# Fitting a nanobody to an NAD-dependent epimerase

This site on an NAD-dependent epimerase from the Terrabacteria group sets hydrophobic helices beside glycine-rich loops and charged side chains. A binder has to cover the oily surface without leaving polar groups cut off from both water and a partner.

Target sequence: MKIAIFGANGPTGRILTAQALDAGHVVTAVTRRPQDFPLRAPALSVVGADVYNSAEVDAIVAGQDAVLSTLGVPYSRRPINVYSAGTGNIMRAMDRHGVRRLVCVSSSAADTTAGPHGGFFFDKVLQPLVTSLLGRTLYADMRRMEAAVAASDLEWTIMRPSGLFETESVTDYKVAVDYLNGTFTSRADLADSMLRQLTSDEFVRKALAVATFAHKPSLIQLLAREASSKKAAPDRVPEAKSS

Starting nanobody: EVQLVESGGGVVQPGGSLRLSCAASGFKDKIYFDHWVRQAPGKGPEWVSSIGDRGTEVLYADSVKGRFTISRDNSKNTLYLQMNSLRPEDTALYYCARTKFDLDEIEGPFGLGVYSSQGTLVTVSS

Backbone model:
């Protein structure tokens, strides 16, 4: 497929671009600094654009088969709108050019109706601290993005990772609609889960929780699991690992 | 190079006090949380206390409330744990840890970075 990847020069975006090329896709990698992009390939075009610039986004989306977005934001206590405004420009360009398949990234923390995500430490310590510092800015903007995407008639899928970390390769990660009790998501697993949405309509118009379980946890990850008053049950795997 | 280096562990009698310190270096981020975590012999790690980078968000485990005080000195980039009224069950290896958001990413997605120290031993015994 011909795909556009927004946020391509972020750590998840670079992994996603490499995985998409390995899968045989023709990739337009979108970054504000194309000269700094580390990958070169015959099927790869690296394009400079600002996601806030509607004309630049429009030109990139024209002629694509699908759009993948790994937009991120620098940490800030100032108001954040990159998720809603940037995704809004992408969606308007998609509507204008008849591009229907969108896969974008939110967070498990943006869903205020979900259950616990990783035991006592994450739910009782990190989540309140993160909400106190970032909840009115970062997660509020992610919720605005999710609402706008869900209100559209696009063939969308929203990925909801937990805390991001690195693995050497794709693992036996799990996905579930709306909620999954998991603390962390590897960037390789998030990228793989996004690419799998291009060859399936199973999760069109769904939000997917994504979590990694097959990795040696850090000391803090062990603390989060050991401090829980009850151990998480293994989640049901809704689809085949390799699909 | 980022580092968390703790100090102040030792042997103390029940009812005594100790002050643990954790010096942070090499971190560029301005938004983070610092934590104290302990691991008693033969047990898993246990969260003790947390504080935000500005010192305004403070949390304690129920087992230490009223006895332990977390604080920080941002001019020294140092985290503290004042431990009073120590009990034999407070005997553990104490770690400091920092969680930060991916502020080093220009266009990257969100995430949590987690760093921890090597630990300092606190022994509460007669």
């Amino acid at each position: 497929m011909k795909i556009a990847i927004f946020g391509a020069n972020g750590p998840t975006g670079r992994i996603l671009t490499a995985q998409a090329l390995d899968a045989g896709h023709v990739v337009t990698a979108v970054t504000r600094r194309p000269q700094d992009f580390p990958l070169r390939a015959p099927a790869l075009s690296v394009v400079g654009a600002d996601v806030y610039n509607s004309a630049e986004v429009d030109a990139i989306v024209a002629g694509q088969d699908a759009v993948l977005s790994t937009l991120g934001v620098p940490y800030s206590r100032r108001p954040i709108n990159v998720y809603s405004a940037g995704t809004g420009n992408i969606m308007r360009a998609m509507d204008r050019h008849g591009v229907r398949r969108l896969v974008c990234v939110s967070s498990s923390a943006a869903d205020t109706t979900a259950g616990p995500h990783g035991g006592f430490f994450f739910d009782k310590v990190l989540q309140p601290l993160v909400t106190s510092l970032l909840g009115r800015t970062l997660y509020a903007d992610m919720r605005r993005m999710e609402a706008a995407v869900a209100a559209s008639d696009l063939e969308w899928t929203i990925m909801r990772p937990s805390g991001l970390f690195e693995t050497e390769s794709v693992t036996d990660y799990k996905v579930a609609v709306d909620y999954l009790n998991g603390t962390f998501t590897s960037r390789a697993d998030l990228a793989d889960s996004m690419l799998r949405q291009l060859t399936s309509d199973e999760f069109v118009r769904k939000a997917l929780a994504v979590a990694t379980f097959a990795h040696k946890p850090s000391l803090i990850q062990l603390l989060a699991r050991e401090a829980s008053s009850k151990k998480a049950a293994p989640d049901r795997v809704p689809e085949a690992k390799s699909s | 190079e980022v580092q968390l280096v703790e100090s102040g562990g030792g042997v103390v009698q029940p009812g005594g006090s100790l002050r643990l310190s954790c010096a942070a270096s090499g971190f560029k981020d301005k938004i983070y949380f610092d934590h104290w975590v302990r691991q008693a012999p033969g047990k898993g790690p246990e969260w003790v206390s947390s504080i935000g980078d500005r010192g305004t968000e403070v949390l304690y485990a129920d087992s230490v409330k009223g006895r332990f005080t977390i604080s920080r000195d941002n001019s020294k980039n140092t985290l503290y744990l004042q431990m009073n009224s120590l009990r034999p069950e407070d005997t553990a290896l104490y770690y400091c840890a920092r969680t930060k958001f991916d502020l080093d990413e220009i266009e990257g997605p969100f995430g949590l970075g987690v760093y921890s120290s090597q630990g300092t031993l606190v022994t509460v015994s007669s």

All structures and outcomes here are computed, not measured. Numbering runs sequentially along each chain rather than by an antibody scheme. Each round mutates the parent, the best binder so far, and is compared with it.

## CDR1, CDR2 and the middle of CDR3

What does F33->E + E57->I do to the starting nanobody? Predicted affinity decreases. One position gains a charge and the other loses one, but neither design can be placed reliably on the target, so contacts cannot explain the result.

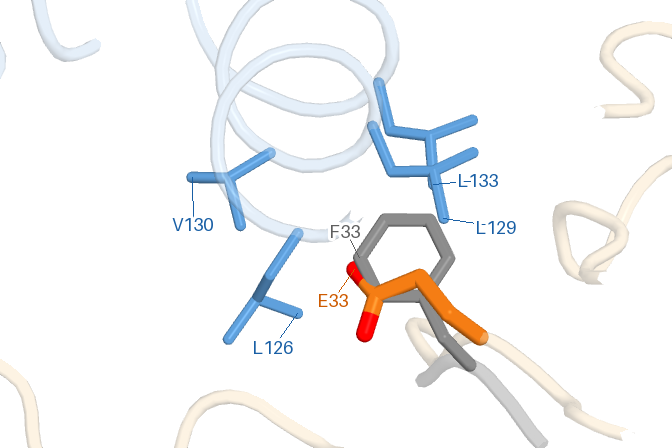
F33->E near target L126, L129, V130 and L133, with the old side chain gray, the new one orange and target residues blue. The close-ups each come from a single predicted structure, whose polar contacts are dashed; the discussion ignores those that don't recur across predictions.

How does F33->M + S50->W fare? It is predicted to impair binding. A flexible hydrophobic side chain and a large new ring leave the binding mode unresolved.

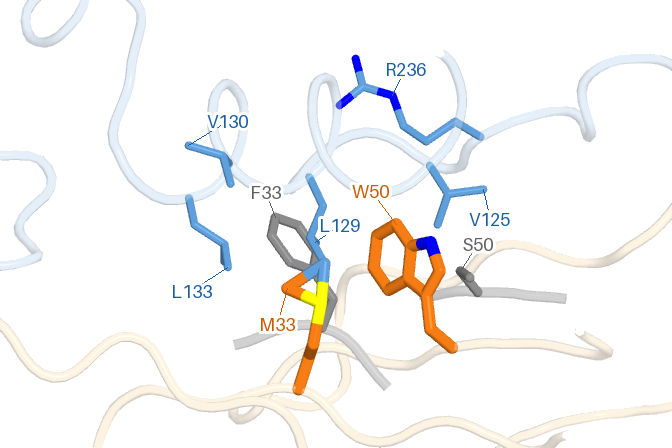
F33->M + S50->W near target V125, L129 and L133.

What follows from H35->Y + E107->K? The result is a predicted loss. The charge at binder position 107 is reversed, but without a dependable pose neither mutation can be blamed.

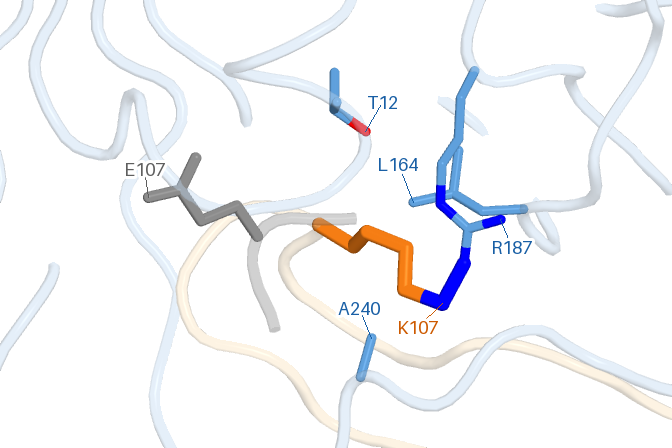
E107->K near target T12 and R187, with the old binder overlaid on the new pose.

And L59->Y + E107->H? Predicted affinity again decreases. The placement stays too uncertain to interpret, and the starting nanobody remains the parent.

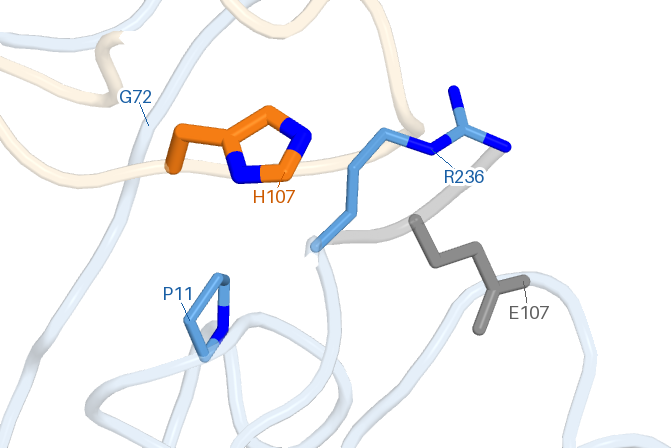
E107->H near target P11 and G72, with the old binder overlaid on the new pose.

What comes of F33->L + E107->D + G108->P + V114->F? Predicted affinity increases, and this becomes the parent. A defined pose emerges, with binder L33 against target L129 and L133. Binder D107 rests on target P11, hydrogen-bonds to T12 and forms a salt bridge with R187. Binder P108 fits among target T70, L71, Y83 and V105, while binder F114 finds no steady partner. A shorter acid beside a rigid proline may fix the loop in place, though no mutation is tested alone.

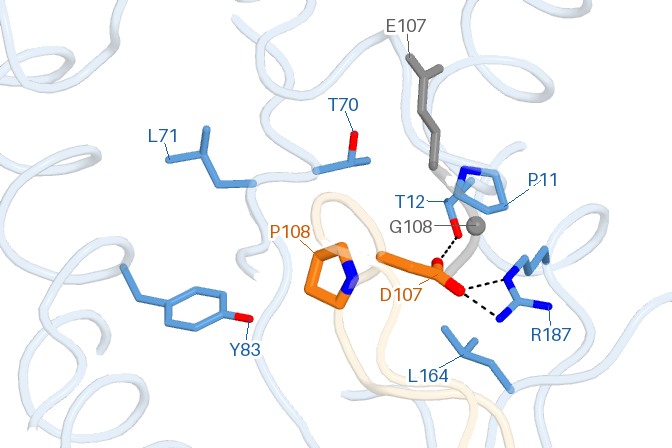
E107->D + G108->P near target T12, Y83 and R187, with the old binder overlaid on the new pose.

## Along the CDR3 loop

How does T99->A + F101->V + D102->K + F110->I compare? It brings a large predicted loss, and the pose becomes uncertain. In the parent, binder D102 pairs with target R187, both mutated phenylalanines touch target V130, and binder F110 also meets target Y139. Lysine may repel the arginine, and the smaller side chains may leave gaps.

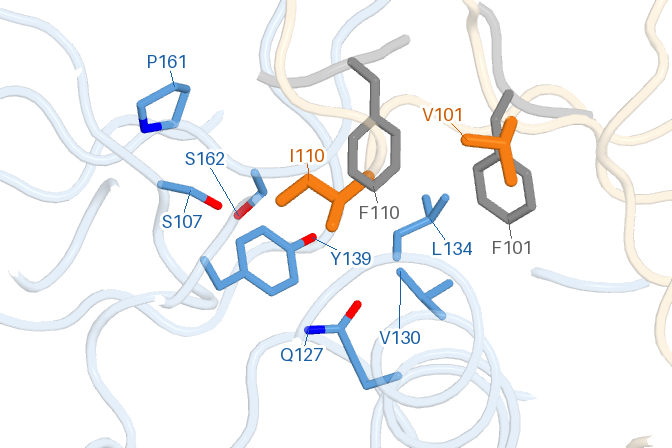
F101->V + F110->I near target V130, L134 and Y139, overlaid on the parent's pose.

What about L59->Y + T99->S + P108->L + P109->W? Predicted affinity decreases sharply, with no reliable placement. The parent's P109 lies against target S107, P161 and L164. Replacing both prolines with bulkier residues could loosen the loop and crowd its surroundings.

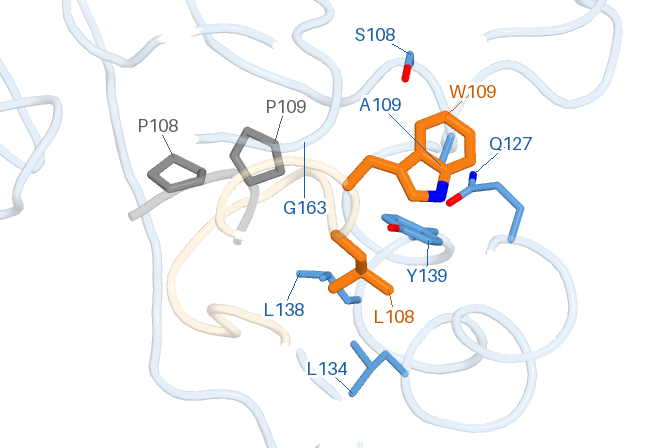
P108->L + P109->W near target L134, L138 and Y139, overlaid on the parent's pose.

Where does P109->G + G111->S lead? It leads to a predicted loss and an uncertain pose. Binder G111 only grazes target L164 and R187 in the parent. Serine might not fit there, or losing proline might unsettle this loop.

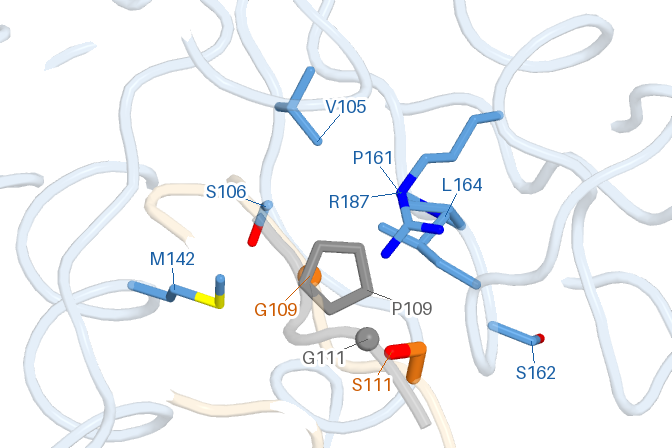
P109->G + G111->S near target P161, L164 and R187.

What is the effect of Y32->H + R54->N + F110->Q + F114->Y? It is predicted to impair binding, and the pose is unresolved. Removing binder R54 from beside target R77 should ease repulsion, but polar glutamine may poorly replace the ring that meets target V130 and Y139.

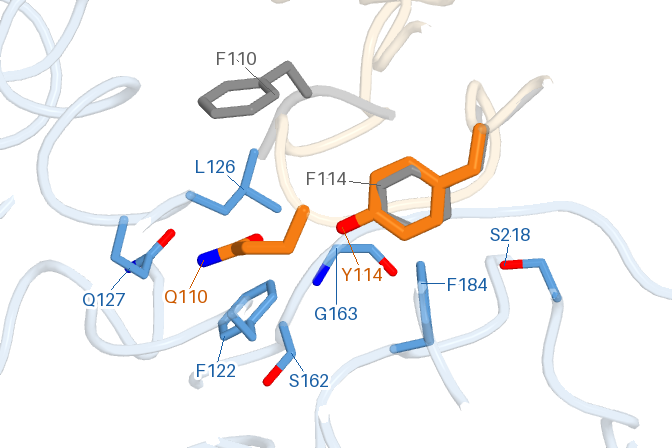
F110->Q + F114->Y near target L126, Q127 and F184, overlaid on the parent's pose.

What happens with F101->V + I106->G? The pair gives a predicted gain and is carried forward. Valine keeps the contact with target V130. Like the isoleucine before it, glycine skims the target loops around G10 and G72, and may let the backbone settle more comfortably. Elsewhere, binder I31, H35 and V37 gain contacts with target L133, I220 and L219, respectively.

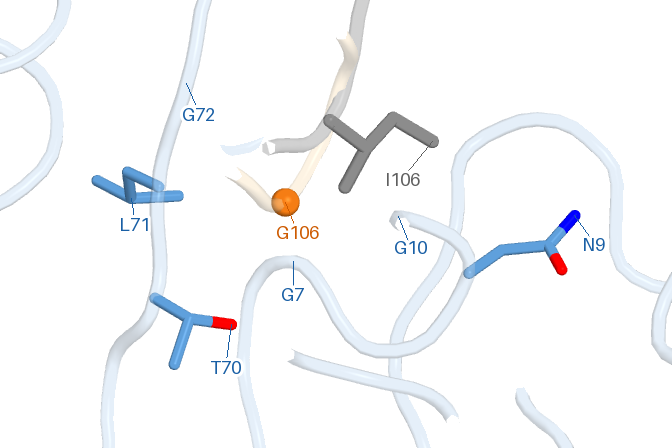
I106->G near target G7, G10, T70 and G72.

## The framework face and neighboring loops

How does this parent respond to H35->W + P109->R? Predicted affinity falls steeply, leaving no trustworthy pose. In the parent, H35 contacts target F121 and I220, and P109 now contacts target L138 and M142. Tryptophan may be too large, and arginine would probably bury a charge among hydrophobic groups.

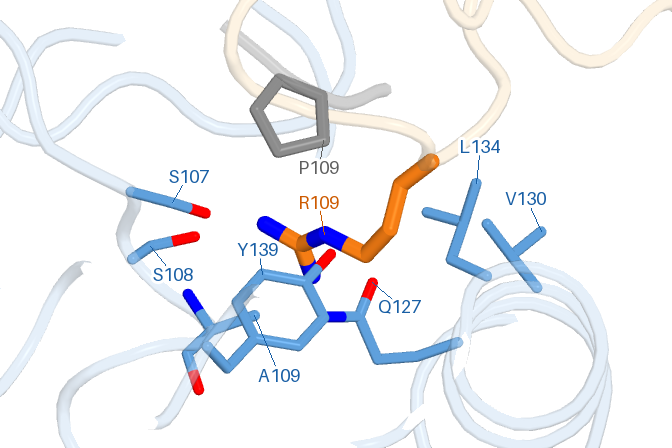
P109->R near target V130, L134 and Y139, overlaid on the parent's pose.

What does L33->D do alone? It causes a large predicted loss, and the binding mode becomes unclear. Leucine lies against target L129 and L133, which offer a carboxylate nothing in exchange for its water. This single mutation suggests that the position needs a nonpolar side chain.

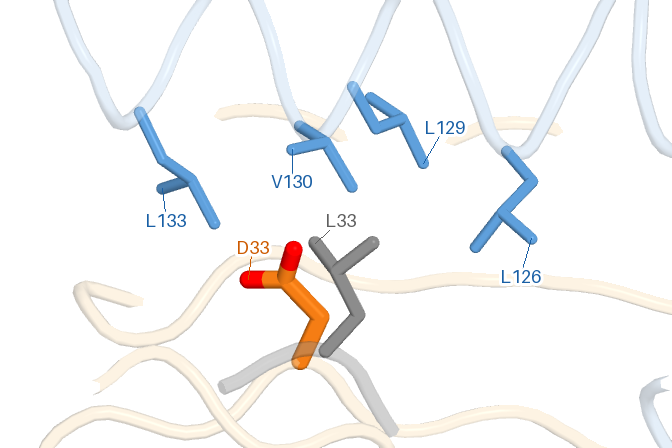
L33->D near target L129 and L133, overlaid on the parent's pose.

And F114->L alone? Predicted affinity decreases. The parent's ring now reaches target F184, I220 and Q221, whereas leucine keeps only I220. Binder H35 loses target I220, and binder V37 and Y95 lose target L219. A new hydrogen bond from binder E57 to target S132 apparently cannot compensate.

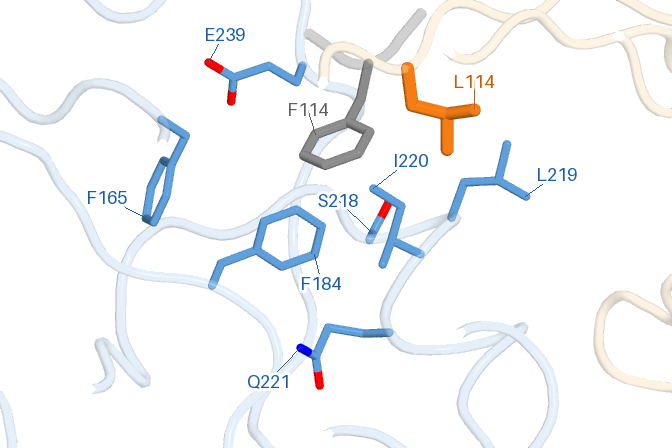
F114->L near target F184, L219, I220 and Q221.

What results from L33->Y + P108->N? Binding is predicted to be greatly impaired, and the placement is doubtful. Both mutations bring polar groups to nonpolar contacts, the first at target L129 and L133, the second at target V105. Either could be responsible.

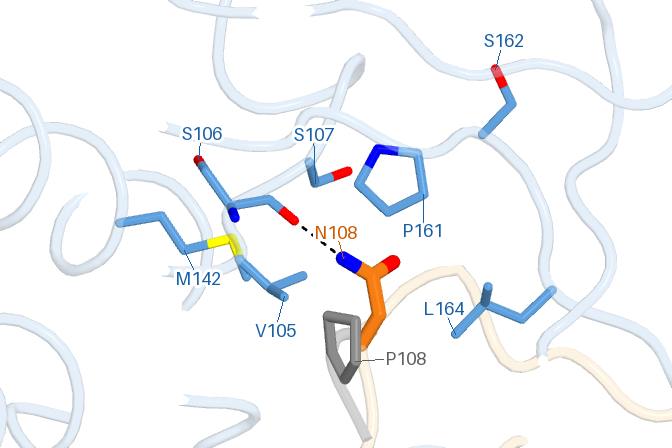
P108->N near target V105, M142 and L164.

## The CDR3 backbone and the edges of the site

How does P109->G + F110->P turn out? Predicted affinity increases, making this the parent. Glycine trades proline's packing against target L138 and M142 for light contacts. Binder P110 gives up target V130 but keeps L134, and gains a backbone-to-backbone hydrogen bond with target L164. The backbone of binder P108 also bonds to target Y83. Since P109->G accompanies a predicted loss in an earlier round, its effect probably depends on the surrounding loop.

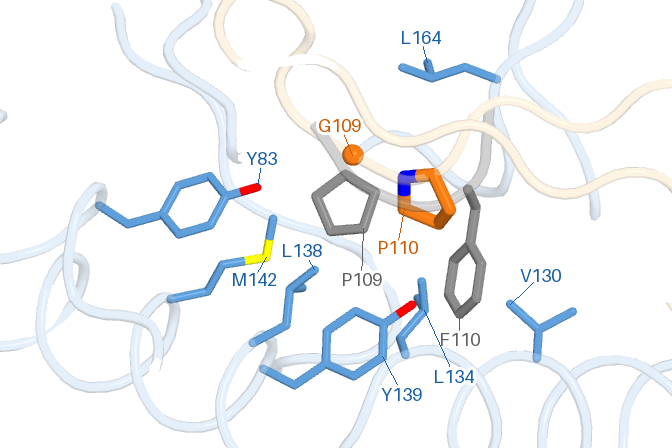
P109->G + F110->P near target Y83, L134 and L164.

What does D104->Y change? It is predicted to improve binding and is kept. The position still contacts target P11 but loses its backbone hydrogen bond to target V73, while binder G106 gains one to target G72. Framework contacts around target L219 and I220 also shift. Tyrosine adds no partner of its own, so the benefit may be indirect.

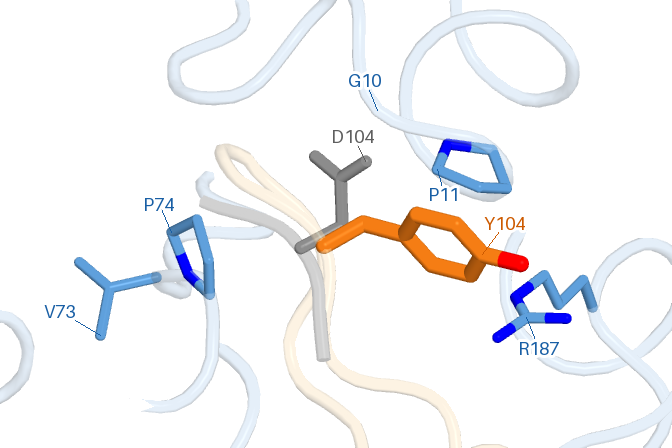
D104->Y near target P11, V73 and P74.

How does L33->I + D53->S compare with that parent? It yields a predicted gain, and both mutations stay. Isoleucine keeps target L129 and L133 and adds V130, while serine, like aspartate, only brushes target L133. Binder R54 also comes against that leucine, and binder P45 moves from target I220 to L222. Isoleucine's branching may suit the helix better, but its share cannot be separated from serine's.

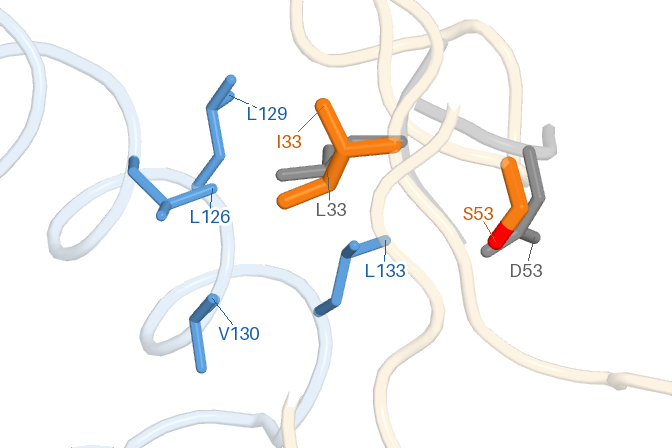
L33->I + D53->S near target L129, V130 and L133.

## The whole interface

That round gives the best design overall, with a confidently modelled interface and a large predicted gain over the start.

Final nanobody: EVQLVESGGGVVQPGGSLRLSCAASGFKDKIYIDHWVRQAPGKGPEWVSSIGSRGTEVLYADSVKGRFTISRDNSKNTLYLQMNSLRPEDTALYYCARTKVDLYEGDPGPGLGFYSSQGTLVTVSS

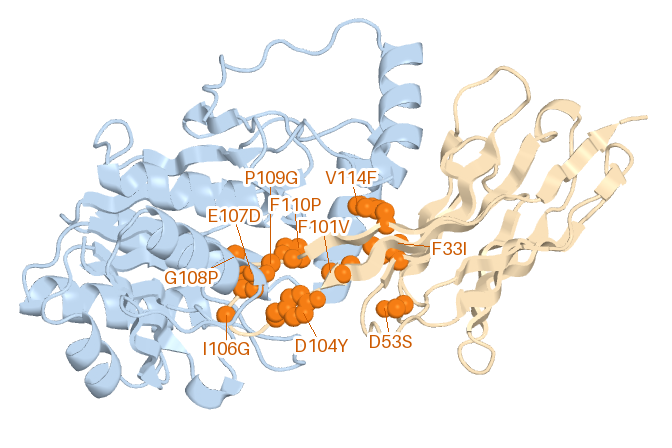
The final complex, with the target pale blue, the binder pale orange and side chains that differ from the start as orange spheres.

The predictions favor nonpolar cover for the target's helical surface from F120 to L134. Binder I31, I33, W47, L59, V101 and L103 supply much of it, and a branched aliphatic residue does best among those tried at position 33. At binder position 114, phenylalanine is favored over leucine and ends up against target L126, F184 and P217.

In CDR3, they favor a compact stretch rich in glycine and proline. The backbones of binder G106, D107 and P108 hydrogen-bond to target G72, T70 and Y83, respectively, and those of binder P110 and L112 to target L164. Acids fit where they have partners: binder D107 with target T12 and R187, and binder E105 with target R32.

The clearest things to avoid are an acid at binder position 33 and loss of the ring at 114. With less certainty, because the mutations come in combinations, the predictions also disfavor lysine at binder 102 or 107, replacing proline at 108, and bulky or charged side chains at 109.